Editing a nanobody against a bacterial cytidine deaminase

The target was a cytidine deaminase from the Terrabacteria group: MNDGIFKKEWLTEVLEAQSRAYTPYSNFNVGALLITEDDEYIYGANIENAAYPASICAERTALVSAYANNKKKFKAIVIVTDAPGPASPCGVCRQVMKELCHDEMPVYLTSKTGEVIKRTVDDLLPLGFSGKDMD

The starting binder was a 119-residue nanobody: QVQLVESGGGLVQAGGTLKLSCAASGSISNINVMAWYRQAPGKQRELVASITSRGYTIYADSVKGRFTISKDNAENTLYLRMNSLKPEDTAVYYCKASVRRGILRRHYWGQGTQVTVSS

In silico complex, binder last:
Amino acid sequence: MNDGIFKKEWLTEVLEAQSRAYTPYSNFNVGALLITEDDEYIYGANIENAAYPASICAERTALVSAYANNKKKFKAIVIVTDAPGPASPCGVCRQVMKELCHDEMPVYLTSKTGEVIKRTVDDLLPLGFSGKDMD
Amino acid sequence: QVQLVESGGGLVQAGGTLKLSCAASGSISNINVMAWYRQAPGKQRELVASITSRGYTIYADSVKGRFTISKDNAENTLYLRMNSLKPEDTAVYYCKASVRRGILRRHYWGQGTQVTVSS
Repeated sequence: MNDGIFKKEWLTEVLEAQSRAYTPYSNFNVGALLITEDDEYIYGANIENAAYPASICAERTALVSAYANNKKKFKAIVIVTDAPGPASPCGVCRQVMKELCHDEMPVYLTSKTGEVIKRTVDDLLPLGFSGKDMD
Repeated sequence: QVQLVESGGGLVQAGGTLKLSCAASGSISNINVMAWYRQAPGKQRELVASITSRGYTIYADSVKGRFTISKDNAENTLYLRMNSLKPEDTAVYYCKASVRRGILRRHYWGQGTQVTVSS
């Protein structure tokens, strides 16, 4: 049985995370809920910048804050957006997850109405760049 | 610390109504998410309803349209109004709070209140 099996309670937590977004330019809010191997929750939300390349996606805010606080082992991440259905992470966030998460880690794509689609990190970036490619 | 105390359970006939309360005390300003769970004998504890700090609500499919979660911030109290009760709603009902500690969210549970629905 895989750790990180989806729990309906995660929908409420990820919606709470989404409310922390800073999106003055797009008005498109994204929330992320990162679940550690000890079942602790870490919130993420997208933070936009007028220089658009400086914007940080919700998934990245959760993952980098986790690392900065010495939380480095995760069993799942849950993502919610303002889209009418589940939406996939952007390419930058897929690469960040590839770097910081194991390939089989569940990525749950959700909507505000409660739809859930399961992917893995590897599903979202197959054959992705890794530290092994730097040699 | 956060303490959660449930009340309002009891015995009710099918089709009846109950209102559960959960009083929160202690470091309540750090509460983010509150929820009601239930556990029937021999079954796993399951989410019934939850509410975000801004009032967005989620319900288990089995209770949608019959149960309403709400909170009173002035009294620091979470409620569950249960209408059209069925025997399968019989369970111990628990209040849960998701409480901020640094970047983490920790969980606090009440001790539960029994709801029994007779046919």

The site spanned a target helix running from Lys8 to Arg20, a neighbouring strand from Asp39 to Tyr43, and a patch around Asn69. The nanobody met the helix mainly with CDR1, CDR2 and its framework, while CDR3 reached along the strand. Its residues are numbered sequentially, not by an antibody scheme. All structures and binding outcomes here came from prediction, and nothing was measured experimentally. Each design was made from the best so far, the incumbent, and compared with it.

The first edit was serine 50 to threonine in CDR2, where the serine packed against the target's Thr12 and hydrogen-bonded to it. Predicted affinity was higher, and this design became the incumbent. Threonine kept both interactions, and its added methyl probably improved the fit. Elsewhere, the binder's Leu104 reached the target's Lys71, while its Thr52 and Arg54 lost contact with the target's Glu16 and Ser19, respectively.

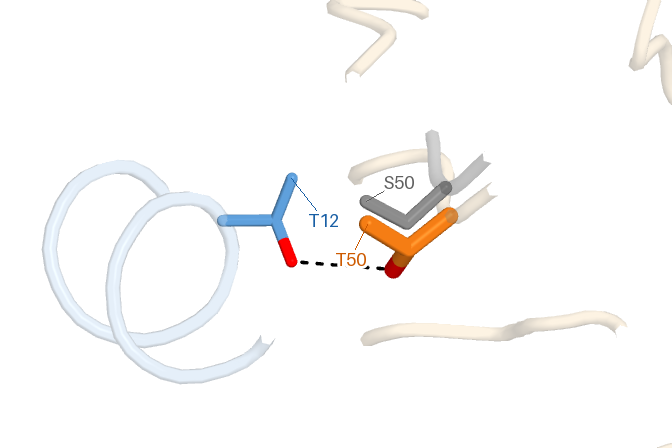
Serine 50 to threonine beside the target's Thr12, with the old side chain gray, the new one orange and target residues blue. These views use one predicted model apiece and draw its polar contacts as dashes; the text follows the consensus of the predictions, so the two can differ.

Isoleucine 58 to valine shortened a CDR2 side chain resting on the target's Lys8, Leu11 and Thr12. Predicted affinity was about the same, so the incumbent stayed. Valine gave up Leu11 but held the other contacts, suggesting that the reach to Leu11 contributed little.

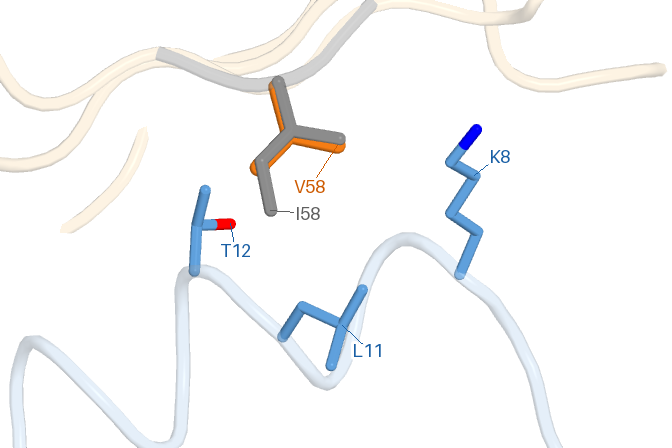
Isoleucine 58 to valine, with the target's Lys8, Leu11 and Thr12.

Also in CDR2, threonine 52 to isoleucine replaced a residue packed on the target's Thr12. This design was expected to be a much weaker binder, and it could not be placed on the target with confidence. The larger, wholly nonpolar side chain may not have fitted so close to the helix.

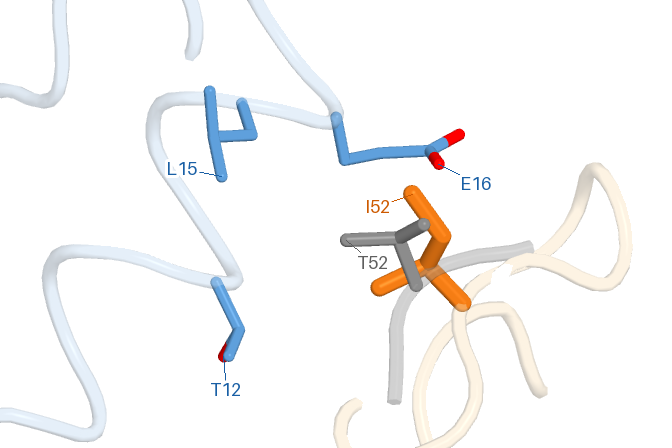
Threonine 52 to isoleucine, with the target's Thr12, Leu15 and Glu16.

In CDR1, asparagine 32 to valine altered a residue lying against the target's Glu16. Predicted affinity fell sharply, and no reliable bound arrangement emerged. A branched hydrocarbon cannot hydrogen-bond, which plausibly made it a poor neighbour for this charged part of the helix.

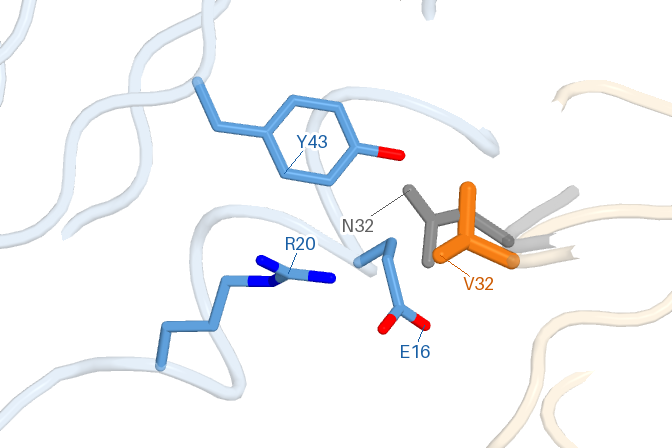
Asparagine 32 to valine, with the target's Glu16, Arg20 and Tyr43.

Serine 98 to phenylalanine changed a CDR3 residue that hydrogen-bonded to the target's Glu13. The result was expected to be a far weaker binder, with no dependable placement. The ring removed the glutamate's hydroxyl partner and probably needed more room than the site offered.

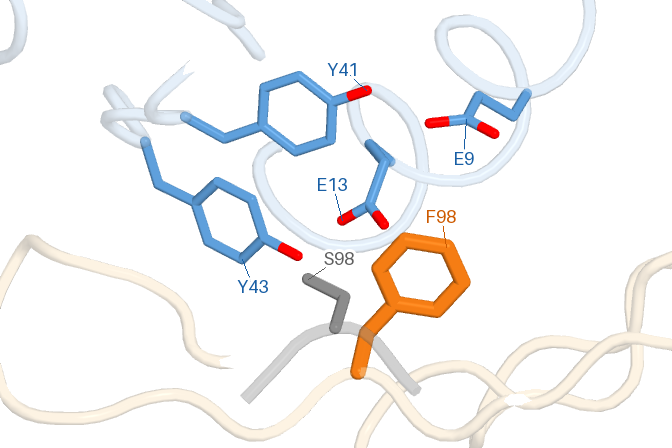
Serine 98 to phenylalanine, with the target's Glu9, Glu13, Tyr41 and Tyr43.

Further along CDR3, arginine 106 to tyrosine replaced a side chain that packed on the target's Glu40 and formed a salt bridge with it. Predicted affinity was lower. Tyrosine only grazed Glu40, and the lost charge pairing was the likely cost. Other shifts, including a new hydrogen bond from the binder's Asn32 to the target's Arg20, apparently did not compensate.

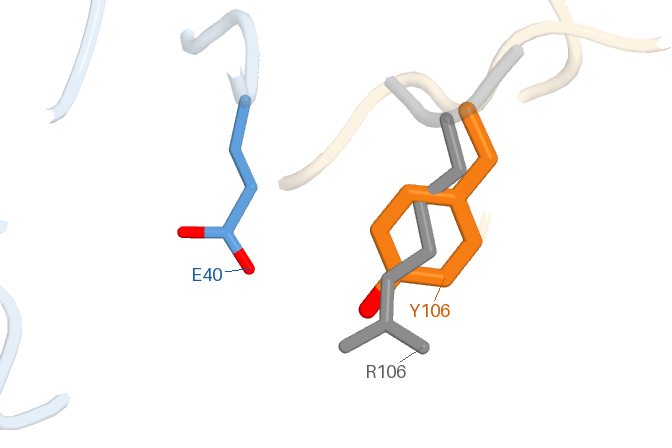
Arginine 106 to tyrosine beside the target's Glu40.

Arginine 54 to lysine exchanged positive residues at a CDR2 position that just brushed the target's Glu16 and Ser19. Predicted affinity hardly moved, and the incumbent was retained. Lysine made only a glancing contact with Glu16, consistent with a peripheral position where either side chain would serve.

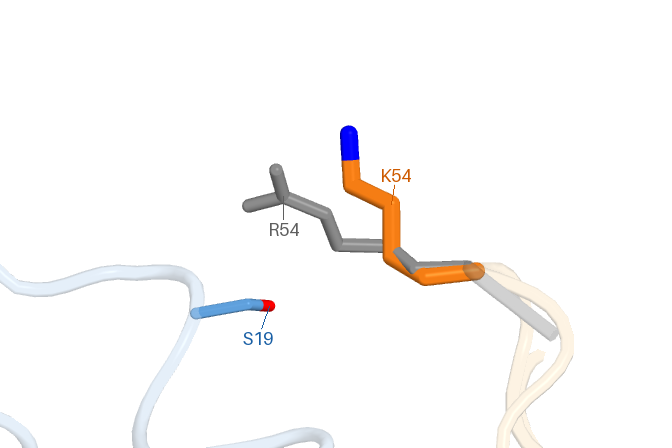
Arginine 54 to lysine near the target's Ser19.

Next came tyrosine 56 to glutamate in CDR2. The tyrosine packed on the target's Leu15 and hydrogen-bonded to the backbone of its Lys112. This design was expected to be a stronger binder and took over as incumbent. Glutamate still touched Leu15 but lost the hydrogen bond, while the binder's Arg54 regained the target's Ser19. Attraction to Lys112 might have helped, but no salt bridge appeared, and the contacts left the gain largely unexplained.

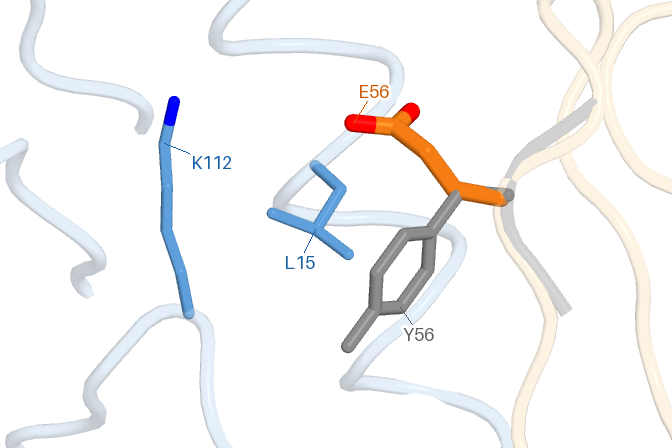
Tyrosine 56 to glutamate, with the target's Leu15 and Lys112.

Asparagine 32 to serine returned to CDR1, where the asparagine now packed on the target's Glu16 and Tyr43. Predicted affinity rose, and the edit was carried forward. Serine stayed against Glu16 and formed a hydrogen bond to Tyr43. Taken with the valine result, this suggested that the position favored a small polar group able to bond between helix and strand.

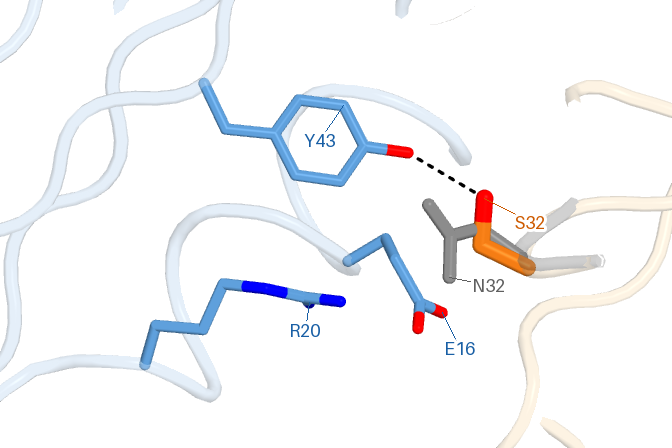
Asparagine 32 to serine, with the target's Glu16, Arg20 and Tyr43.

Arginine 100 to leucine edited a CDR3 residue with no persistent target contact. The design was expected to be a much weaker binder. Leucine made no lasting contact either, so the interface offered no explanation. The arginine may have supported the loop's shape or supplied useful charge near an acidic surface.

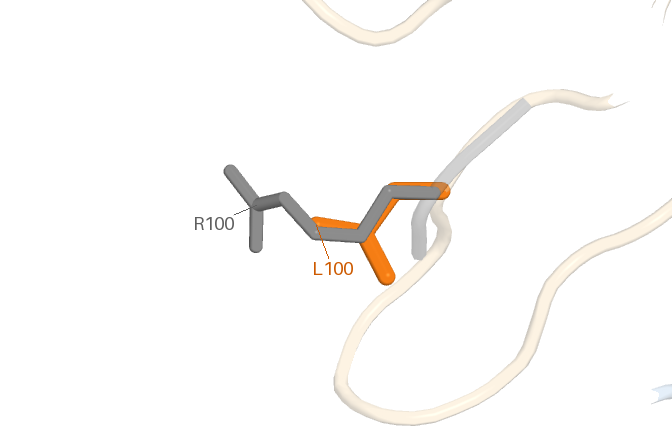
Arginine 100 to leucine, with no target residue near enough to draw.

In the same loop, leucine 104 to proline replaced a residue packed on the target's Glu40, Ile42 and Lys71. Predicted affinity was far lower. Proline touched the same residues, but the binder's Arg106 lost its packing and salt bridge with Glu40, and its Ser32 lost the hydrogen bond to the target's Tyr43. Proline's constrained backbone probably distorted the loop's approach to the strand.

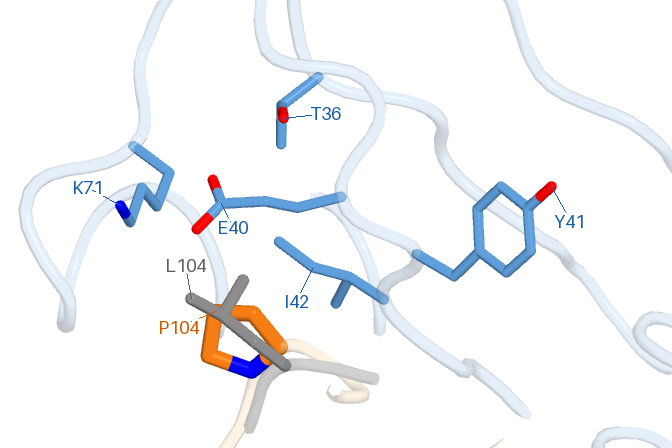
Leucine 104 to proline, with target residues including Glu40, Ile42 and Lys71.

Serine 98 to arginine revisited the CDR3 hydroxyl bonded to the target's Glu13. Here the prediction was for a much weaker binder. Arginine formed salt bridges with the target's Glu9 and Glu13 and packed on its Tyr41, yet the binder's Ser32, Leu104 and His107 lost their respective links to the target's Tyr43, Lys71 and Asp39. As with phenylalanine, bulk was the likely problem, and matching charges did not offset it.

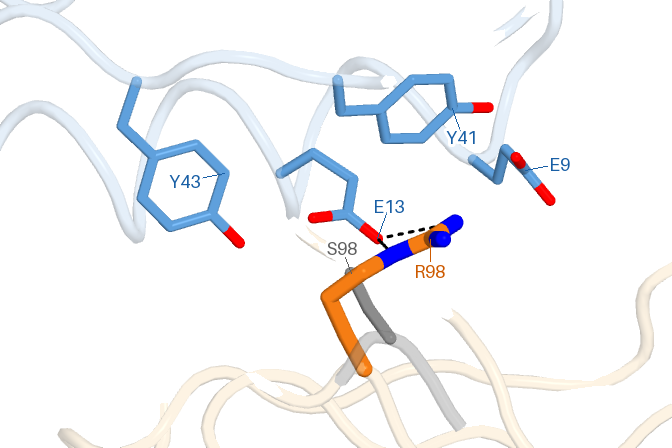
Serine 98 to arginine, with the target's Glu9, Glu13, Tyr41 and Tyr43.

Arginine 105 to phenylalanine changed a CDR3 residue that packed on the target's Tyr41 and Tyr43, bonded backbone to backbone with Tyr41, and sat near the like-charged Arg20. Predicted affinity was essentially unchanged, and the edit was not kept. Phenylalanine preserved the packing and backbone bond while removing the charge opposition, and the binder's Lys96 gained a salt bridge to the target's Glu13. What both side chains shared presumably mattered more than their charge.

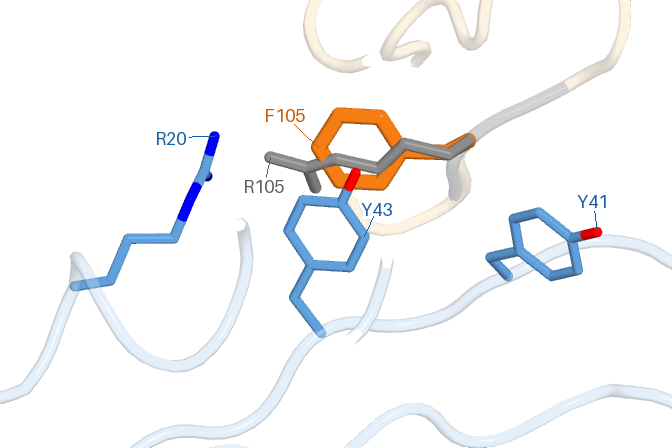
Arginine 105 to phenylalanine, with the target's Arg20, Tyr41 and Tyr43.

Isoleucine 103 to threonine put a hydroxyl where CDR3 packed on the target's Ile42 and Asn69. This design was expected to be a weaker binder. Threonine kept those contacts, touched the target's Ser65 and hydrogen-bonded to Asn69. The new bond was probably worth less than the fuller hydrophobic cover that isoleucine gave Ile42.

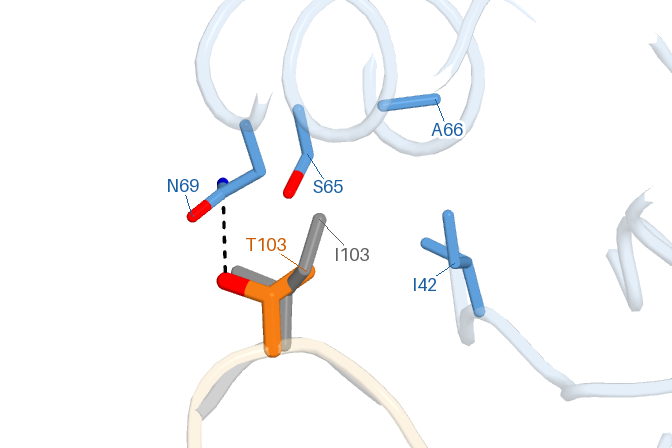
Isoleucine 103 to threonine, with the target's Ile42, Ser65, Ala66 and Asn69.

Threonine 52 to arginine placed a long, charged side chain at the CDR2 position resting on the target's Thr12. Predicted affinity dropped steeply, and the bound position became uncertain. Since isoleucine had fared similarly with very different chemistry, limited room or a need for the hydroxyl seemed the likeliest cause.

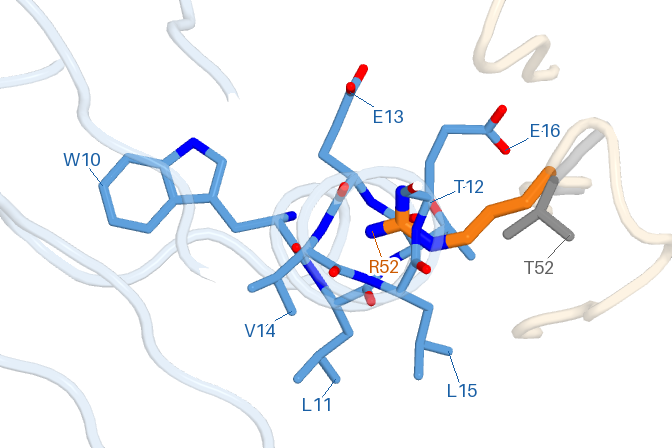
Threonine 52 to arginine, overlaid on the incumbent's pose, with target residues including Thr12, Leu15 and Glu16.

Beside it, isoleucine 51 to leucine altered a CDR2 residue that scarcely reached the target's Thr12. Predicted affinity went down. Leucine's contact was equally faint, so the interface did not account for the loss. The different branching may have disturbed packing within the nanobody.

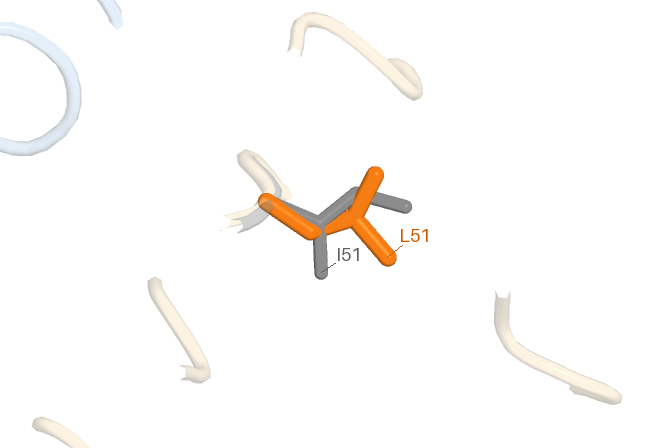
Isoleucine 51 to leucine, with no target residue close enough to show.

Tyrosine 59 to glycine removed the side chain from a CDR2 residue whose backbone hydrogen-bonded to the target's Lys8. The design was expected to bind about as strongly as the incumbent, which stayed in place. Glycine kept the bond, presumably because it never depended on the ring.

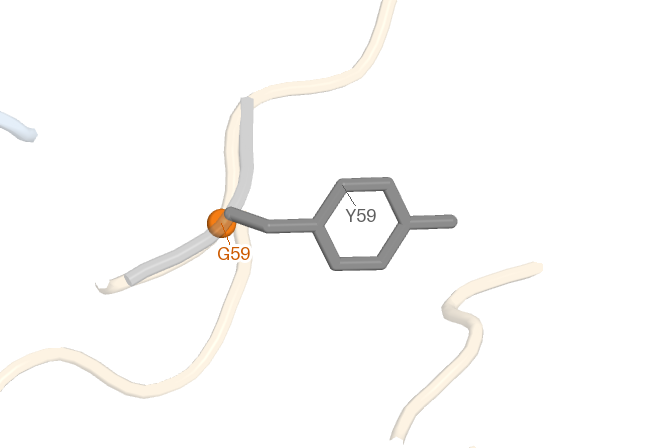
Tyrosine 59 to glycine, with no target residue within drawing range.

Isoleucine 58 to proline went back to the CDR2 residue lying on the target's Lys8, Leu11 and Thr12. Predicted affinity was much lower, with no trustworthy bound structure. Because valine had been tolerated, the likely cause was proline's effect on the backbone, which also carried the neighbouring hydrogen bond to Lys8.

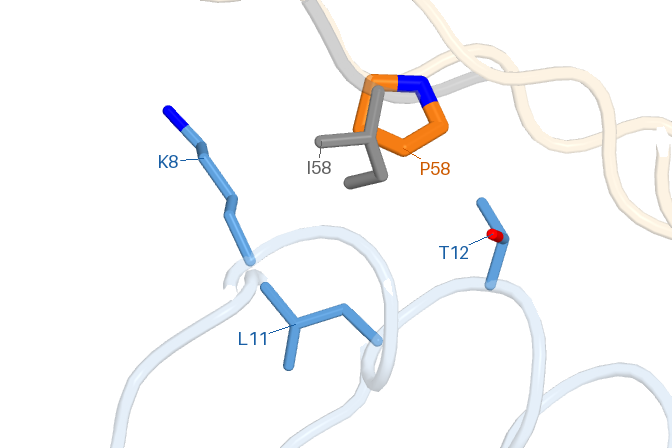
Isoleucine 58 to proline, overlaid on the incumbent's pose, with the target's Lys8, Leu11 and Thr12.

The best design overall combined serine 50 to threonine, tyrosine 56 to glutamate and asparagine 32 to serine. It was expected to be a much stronger binder than the start, and its interface was predicted with confidence.

Its sequence was: QVQLVESGGGLVQAGGTLKLSCAASGSISNISVMAWYRQAPGKQRELVATITSRGETIYADSVKGRFTISKDNAENTLYLRMNSLKPEDTAVYYCKASVRRGILRRHYWGQGTQVTVSS

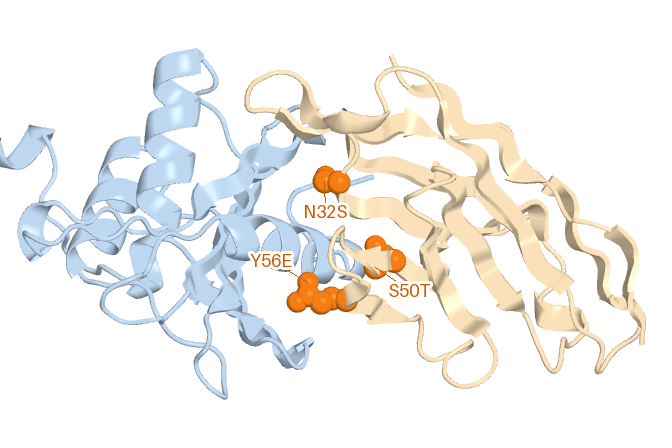
The final complex, with the target pale blue, the binder pale orange and the side chains that differ from the start as orange spheres.

Along the target's helix, the predictions favored small polar binder residues: Thr50 and Thr52 against Thr12, Ser98 bonded to Glu13, and Ser32 between Glu16 and Tyr43. They also favored isoleucine or valine at binder position 58 and glutamate over tyrosine at 56. The binder's Val33, Tyr37, Leu47, Ser53, Asp61 and Lys96 held the helix too, though none was varied.

Along the strand, the predictions favored hydrophobic cover for the target's Ile42 from the binder's Ile103 and Leu104, and a positive residue at 106 facing the target's Glu40. Arginine or phenylalanine at 105 served to pack on the target's tyrosines while keeping the backbone bond to Tyr41. The binder's Ile51 and Arg100 were best retained despite making little or no contact. The changes to avoid were larger side chains at 52 or 98, valine at 32, and proline at 58 or 104. New salt bridges or hydrogen bonds did not raise predicted affinity when they came at the apparent expense of fit or hydrophobic packing.